User: The target is a bacterial DUF4280 domain-containing protein: MSGNLLHVQATVSCPHGGRVTVLPSQSRVLVAGQPVATLADLFTVAGCAFTAGTKPQPCVTVRWITPSARIRVNGSPALLQGSAGICQSAEQIPQGPPVVSVVQQRAVGL
The starting minibinder, 75 residues long, is: DQDVVNLVNEFLKEMYEKYGIDPGLQAGKPDSPSYAEDYISIFESMAEEVKDNPEAMRDIRRFIRRLRRIARRMQ

In silico complex, binder last:
């Protein structure tokens, strides 16, 4: 399982189509010109309109479970494309895994 | 500090030119002496991913040793 490092501009969504956003916390390690995302960063969800029956239950945050075992940035484990996570409502009810879309551009050597 | 940024970015260019390996990484602005250790962890992971290319793996491991020496001097 190879894993590209996740960066703060990667396309990540919740299971209901909300967009995950990340505020960059460091600029020392970049991938594809963007700061690498870490377990210490805050991941929030915007634009989720999920309802459970008639009750709004939108995803609002992501909790990551399996970061890189080896790679650390600024003392925090880095996140990978394949990292497992859980999108959560404001009440911390699990809503399902985040969906990471791959922009596969290994420029040369594929 | 600035020298380490230059060394990492030059090594990444070399990996692209010699082997066609481009993980999309760049060294950014240094903000502490410990950032060399961040790159060591990244290059250790890269060495595992290219173990089918022993020449590339040897170059990566040699560069890791260089970074470790630099990290020790910055203690």
């Amino acid at each position: 399982m190879s894993g590209n490092l996740l960066h703060v501009q990667a396309t990540v969504s919740c299971p209901h189509g909300g967009r995950v956003t990340v505020l960059p916390s460091q600029s020392r390690v970049l991938v594809a010109g963007q700061p690498v995302a870490t377990l210490a960063d805050l991941f929030t969800v915007a634009g989720c309109a999920f309802t459970a029956g008639t009750k709004p239950q939108p995803c609002v945050t992501v909790r990551w479970i399996t970061p890189s075992a080896r790679i650390r940035v600024n003392g925090s484990p880095a996140l990978l494309q394949g990292s497992a996570g859980i999108c959560q409502s404001a009440e911390q009810i699990p809503q399902g895994p985040p969906v990471v879309s791959v922009v596969q551009q290994r420029a040369v050597g594929l | 500090d600035q020298d380490v940024v230059n060394l990492v970015n030059e090594f990444l260019k070399e990996m692209y030119e010699k082997y066609g390996i481009d993980p999309g990484l760049q060294a950014g602005k240094p903000d502490s002496p410990s950032y060399a250790e961040d790159y060591i962890s990244i290059f250790e992971s890269m060495a595992e991913e290219v173990k089918d290319n022993p020449e590339a793996m040897r170059d990566i491991r040699r560069f890791i040793r260089r970074l470790r020496r630099i990290a020790r001097r910055m203690q």
Where is the site?

Advisor: It covers the target's Val29–Val31 strand and nearby loop residues, including Met1, Leu5, Gln26–Arg28, Ala32, Arg70–Gly75 and Arg106. The starting binder has no reliably modelled position. All structures and binding changes here come from a prediction model, not from measurement.

User: Binder Leu25 and Lys29 thus have no known partners. Is L25Q with K29Y neutral for binding?

Advisor: No, it is predicted to be detrimental. The variant finds no dependable placement either, so contacts cannot explain why.

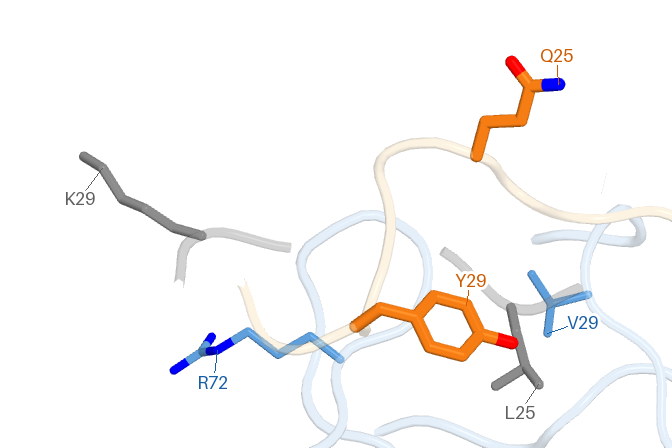
L25Q and K29Y near target Val29 and Arg72, with the old binder laid onto the new pose: old side chains gray, new ones orange, target residues blue. Here and below, any dashes link polar atoms that lie close in one sampled model; the text counts only contacts that most of the models share.

User: Would Y16H, in the first helix, bind more weakly or more strongly than the incumbent, our best design so far?

Advisor: Probably neither; the predictions are roughly equal. His16 makes no lasting target contact, and the start stays.

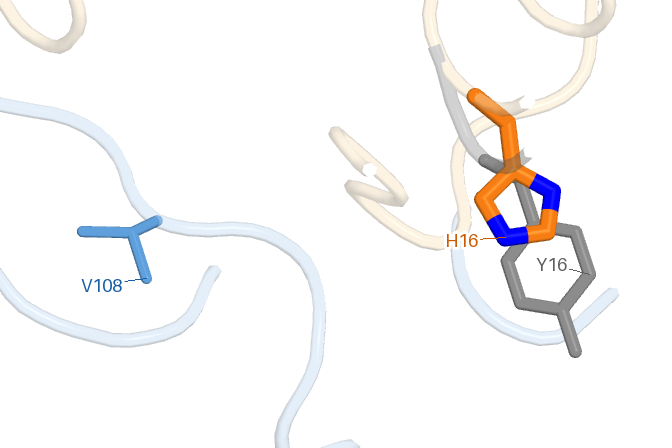
Y16H with target Val108.

User: How do L25K, D31E and E49K together change binding?

Advisor: They erode predicted binding. The binder becomes more positive, which may not suit an arginine-rich site, but without a reliable pose that is a guess.

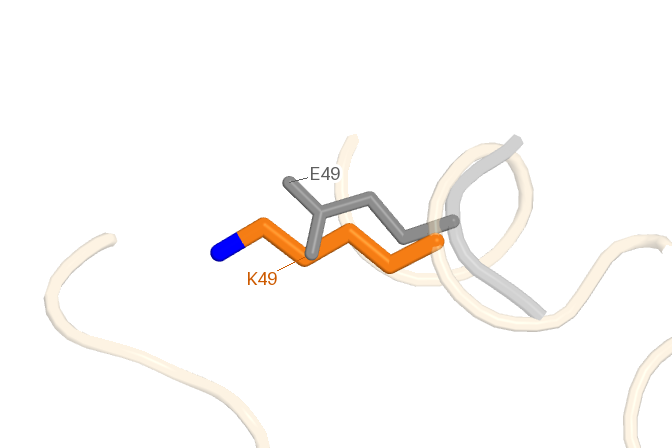
E49K, with the old binder laid onto the new pose and no target residue close enough to draw.

User: Evaluate Y39S with I42T, in the second helix: better, worse or equivalent?

Advisor: A worse binder, by prediction, and still not firmly placed. Both mutations shrink side chains and remove hydrophobic surface, which could matter for folding or docking.

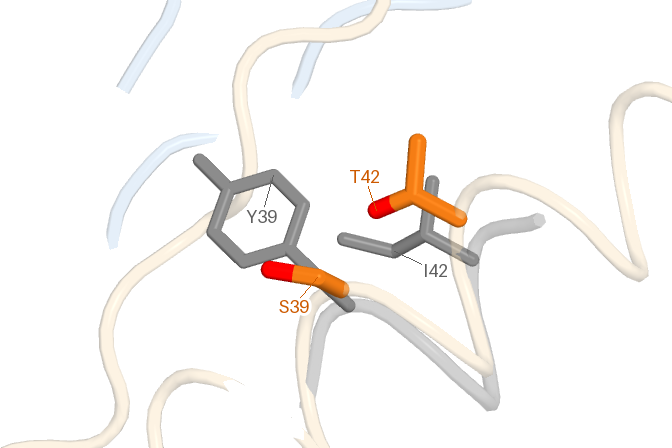
Y39S and I42T, with the old binder laid onto the new pose and no target residue within drawing range.

User: Does G28N, in a loop, with Y39F hurt binding?

Advisor: No, it helps in the model, and becomes the incumbent. The binder now docks: Asn28 hydrogen-bonds to the target's Ser27 backbone, pairs backbones with Arg28 and lies against Arg28 and Leu30. Phe39 rests on target Val29. Polar anchoring and hydrophobic packing may both contribute.

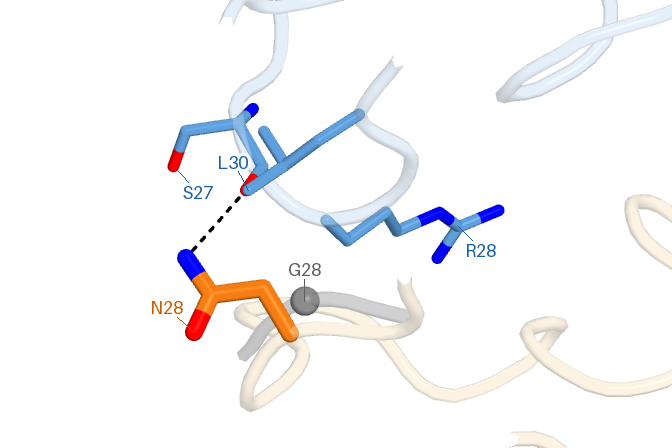
G28N with target Ser27, Arg28 and Leu30.

User: Binder Asp22 grazes target Arg106, and Asn28 holds those contacts. Is binding better after D22E and N28Y, or not?

Advisor: It is predicted to be far worse, with no dependable pose. A bulky ring may not fit where asparagine meets the target backbone, though Glu22 could share the blame.

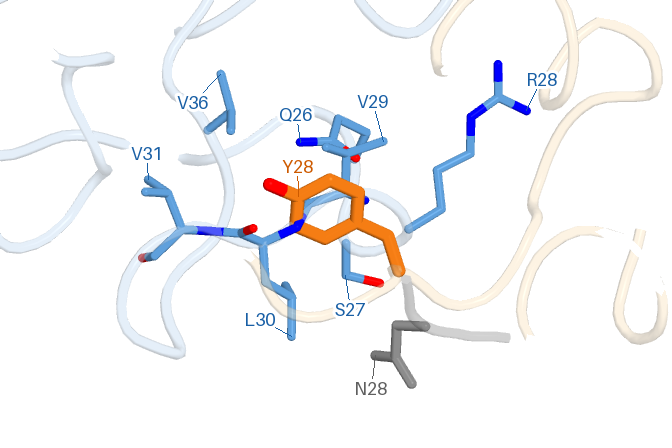
N28Y laid onto the earlier pose, with target Gln26 through Val31 and Val36.

User: Binder Pro30 brushes target Arg28. Asp38 forms a salt bridge with Arg28, touches Val29 and Val73, and bonds to the Asn74 backbone. Is P30A with D38S neutral?

Advisor: No, it is computed to be beneficial, and both are kept. Ala30 has no steady partner. Ser38 retains the Val73 and Asn74 contacts, and binder Ser34 gains a hydrogen bond to Asn74. The salt bridge and two hydrogen bonds to Arg28 go, so a closer fit at Asn74 may outweigh them.

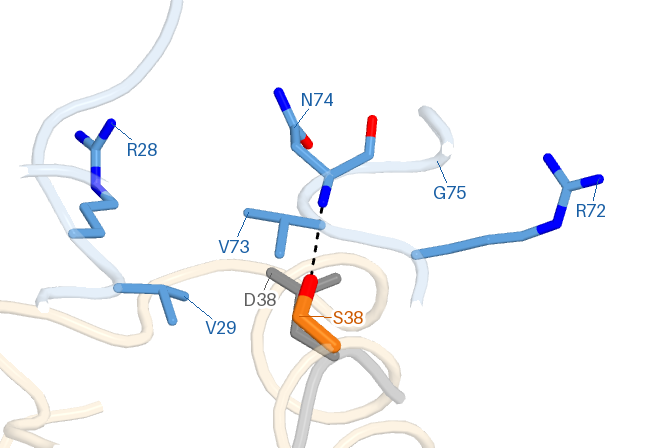
D38S with target Arg28, Val29 and Arg72 through Gly75.

User: Binder Asp22 now forms a salt bridge with target Arg106. Tyr35 sits against target Gln26, Arg28, Val29 and Asn74, hydrogen-bonding to the last, and Ser41 bonds to the Arg72 backbone. Would D22P, Y35D and S41Q bind more weakly or more strongly?

Advisor: Much more weakly, the model suggests, and the docking becomes uncertain. Removing both the salt bridge and a well-packed ring is a plausible cause, but the three effects cannot be separated.

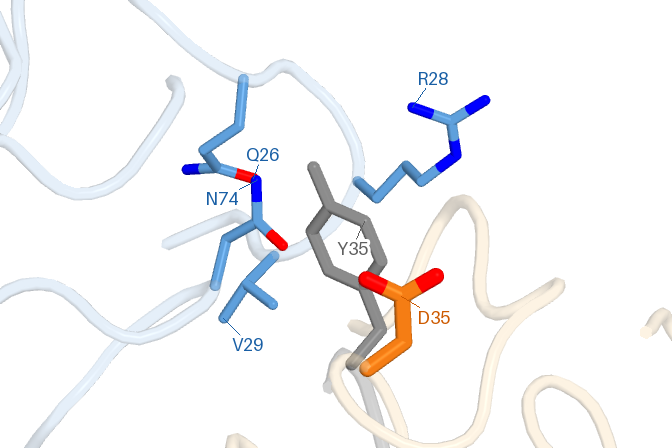
Y35D laid onto the earlier pose, with target Gln26, Arg28, Val29 and Asn74.

User: Binder Lys29 lies against the like-charged target Arg28, Ser41 bonds to the Arg72 backbone, and Ser45 touches Ile71. What do K29G, S41Q and S45A do?

Advisor: They boost predicted binding, and all three carry forward. Gly29 pairs backbones with target Arg28. Gln41 keeps the Arg72 bond and adds packing on Ile71, while Ala45 only skims Arg70 and Ile71. Binder Ser38 also reaches the Arg72 backbone. Less charge repulsion and more backbone bonding probably help.

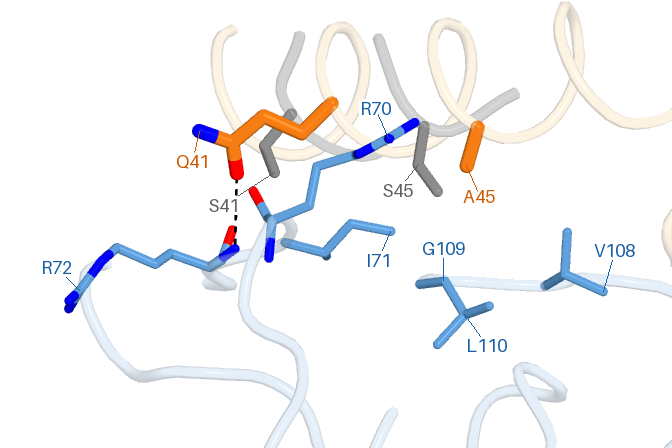
S41Q and S45A with target Arg70 through Arg72 and Val108 through Leu110.

User: Binder Asp31 forms a salt bridge with target Arg28, and Gln41 holds Ile71 and Arg72. Evaluate D31G with Q41R.

Advisor: A much worse binder in the prediction. Gly31 hardly reaches Arg28, and Arg41 leans on Arg72 without the hydrogen bond. Binder Tyr35 and Ile42 lose contacts too. Removing an acid and adding a base likely suits these arginines poorly.

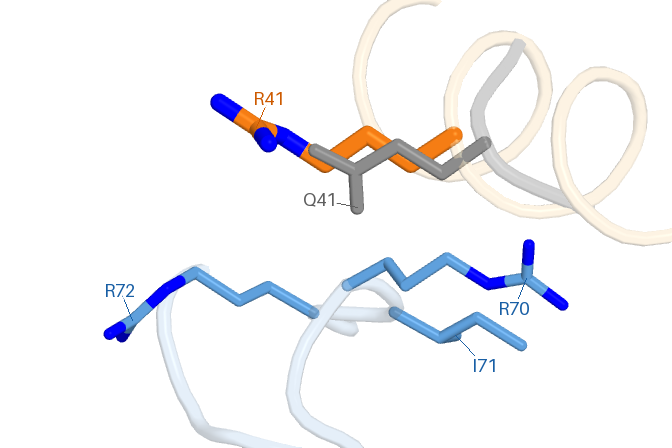
Q41R with target Arg70, Ile71 and Arg72.

User: Binder Gly24 and Gln26 pair backbones with target Ala32 and Leu30, respectively, and Ser32 grazes Asn74. Do G24L, Q26H and S32I hurt?

Advisor: Yes, predicted binding drops sharply and no reliable pose remains. Strand pairing needs the backbones close together, and leucine in place of glycine may prevent that, though the other mutations could contribute.

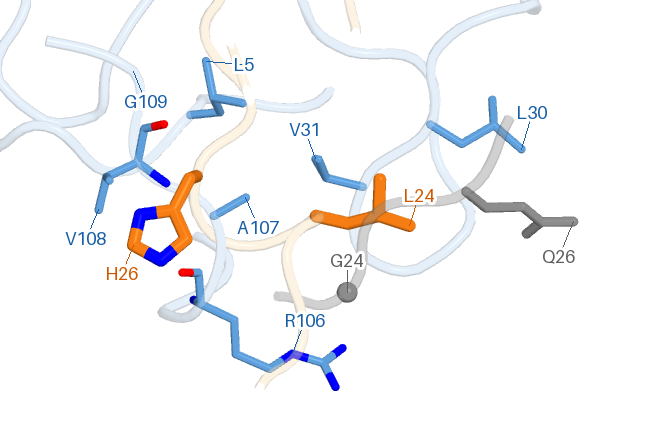
G24L and Q26H laid onto the earlier pose, with target Leu5, Leu30, Val31 and Arg106 through Gly109.

User: Binder Tyr35 still spans target Gln26, Arg28, Val29 and Asn74. Is binding better after Y35D alone?

Advisor: No, it is modelled as worse. Asp35 gains a salt bridge with Arg28 but lets go of the other three, and binder Ser34 and Ser38 lose their bonds to Asn74. The ring apparently supports a network that one charge pair cannot replace.

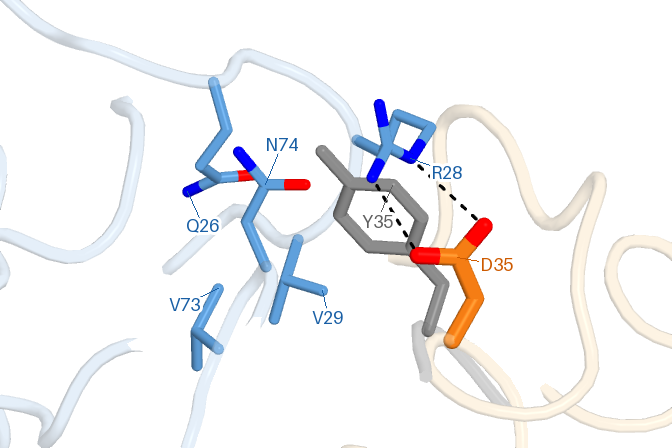
Y35D with target Gln26, Arg28, Val29, Val73 and Asn74.

User: Binder Gly29 pairs with the target's Arg28 backbone, while Glu44 has no regular partner. Is G29S with E44K neutral?

Advisor: No, it is predicted to be highly detrimental. Ser29 touches Arg28 but loses the backbone bond, and binder Asp22 loses its salt bridge to Arg106. The loop may need glycine's flexibility. Lys44 makes no steady contact, though its charge could also matter.

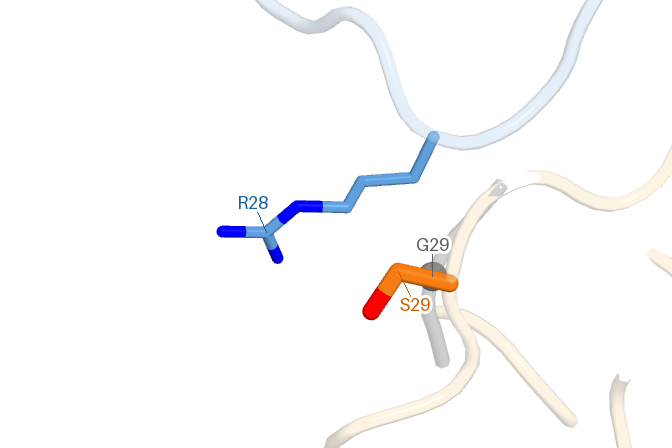
G29S with target Arg28.

User: Binder Ala36, in the second helix, has no consistent target contact. Would A36V bind more weakly or more strongly?

Advisor: More strongly, according to the model, so it joins the incumbent. Val36 has no steady partner either, so contacts do not explain the gain. It might improve the binder's own packing.

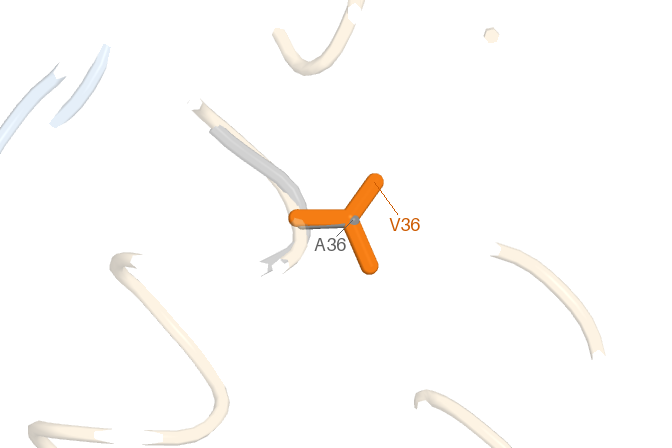
A36V, with no target residue near enough to draw.

User: Binder Tyr35 has its usual partners, and Ala45 skims target Arg70 and Ile71. How do Y35Q and A45V change binding?

Advisor: They erode it greatly in the prediction. Gln35 holds only target Arg28, and binder Ser34 and Ser38 again lose their Asn74 bonds. Val45 packs against target Arg70, Ile71 and Val108, and binder Glu48 gains a salt bridge to Arg70, but these seemingly cannot offset the losses.

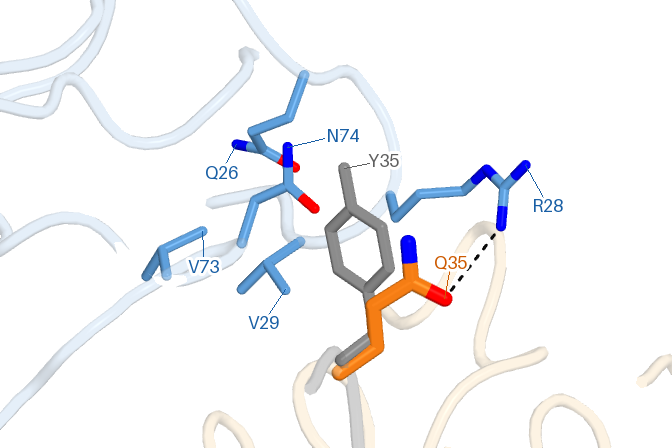
Y35Q with target Gln26, Arg28, Val29, Val73 and Asn74.

User: Binder Phe39 rests on target Val29, which Tyr35 also touches. Evaluate Y35M with F39W.

Advisor: A worse binder, as computed. Met35 keeps much of the packing but loses target Gln26 and the Asn74 hydrogen bond, while Trp39 still meets Val29. Some contacts appear elsewhere, but binder Gly29 and Asp31 lose their bonds to Arg28. Hydrophobic bulk alone seems insufficient.

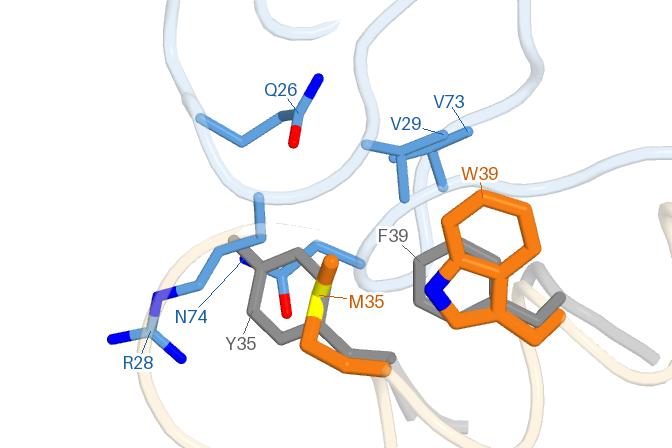
Y35M and F39W with target Gln26, Arg28, Val29, Val73 and Asn74.

User: Binder Gly24 and Gln26 pair with target Ala32 and Leu30. Do G24A and Q26F hurt?

Advisor: Yes, predicted binding suffers badly and the placement becomes unreliable. Even a methyl may crowd position 24, but both variants altering it also replace Gln26, so either position could be responsible.

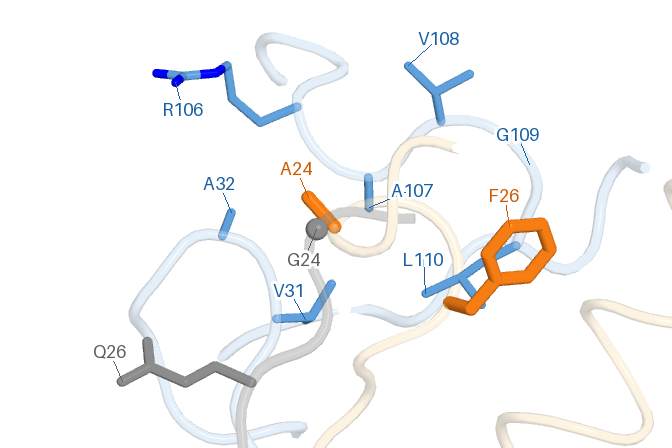
G24A and Q26F laid onto the earlier pose, with target Val31, Ala32 and Arg106 through Leu110.

User: Binder Asn28 grips target Ser27, Arg28 and Leu30, and Glu48 just reaches Arg70. Is binding better after N28G and E48F?

Advisor: No, it is expected to be worse. Gly28 keeps the backbone pairing with Arg28 but loses the Ser27 bond and the packing, and Phe48 finds no steady partner. That suggests asparagine's side chain matters, although it is not changed alone.

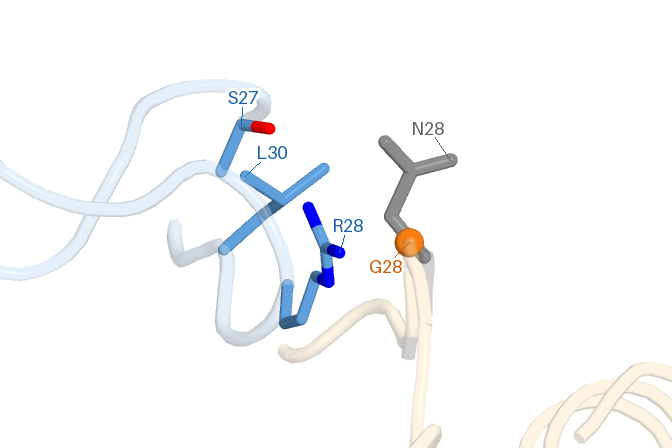
N28G with target Ser27, Arg28 and Leu30.

User: Which design comes out best?

Advisor: The one carrying G28N, K29G, P30A, A36V, D38S, Y39F, S41Q and S45A. It has a confidently modelled interface and is predicted to bind far better than the start: DQDVVNLVNEFLKEMYEKYGIDPGLQANGADSPSYVESFIQIFEAMAEEVKDNPEAMRDIRRFIRRLRRIARRMQ

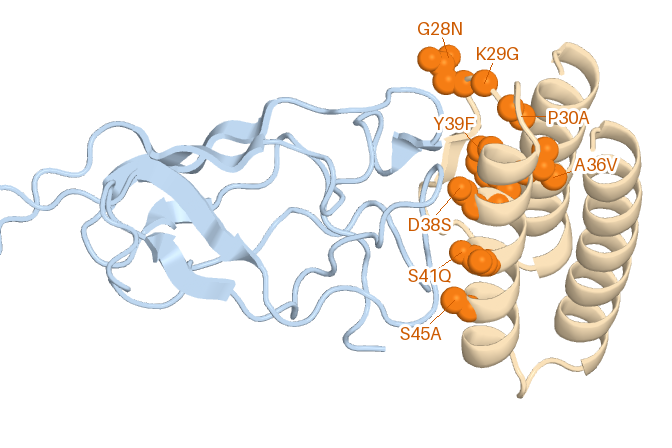
The final complex, target pale blue and binder pale orange, with side chains that differ from the start as orange spheres.

User: What does this target want from a binder?

Advisor: The predictions favor backbone pairing along the target's Arg28–Ala32 stretch, through binder Gly24, Gln26, Asn28 and Gly29, with acidic Asp31 facing target Arg28.

On the binder's second helix, they favor a ring that can hydrogen-bond at Tyr35, small polar Ser34 and Ser38 by target Asn74, and neutral Gln41 at the Arg72 backbone. Hydrophobic Phe39 covers target Val29, and Ile42 covers Leu5 and Ile71. Binder Pro23 and Glu49 meet target Leu110, Glu49 also holds Met1, and Val36 appears to help indirectly.

They disfavor replacing Tyr35, even for a salt bridge. With less certainty, since those mutations come in groups, they also disfavor side chains at the two glycines, rings at positions 26 and 28, and added positive charge near the target's arginines.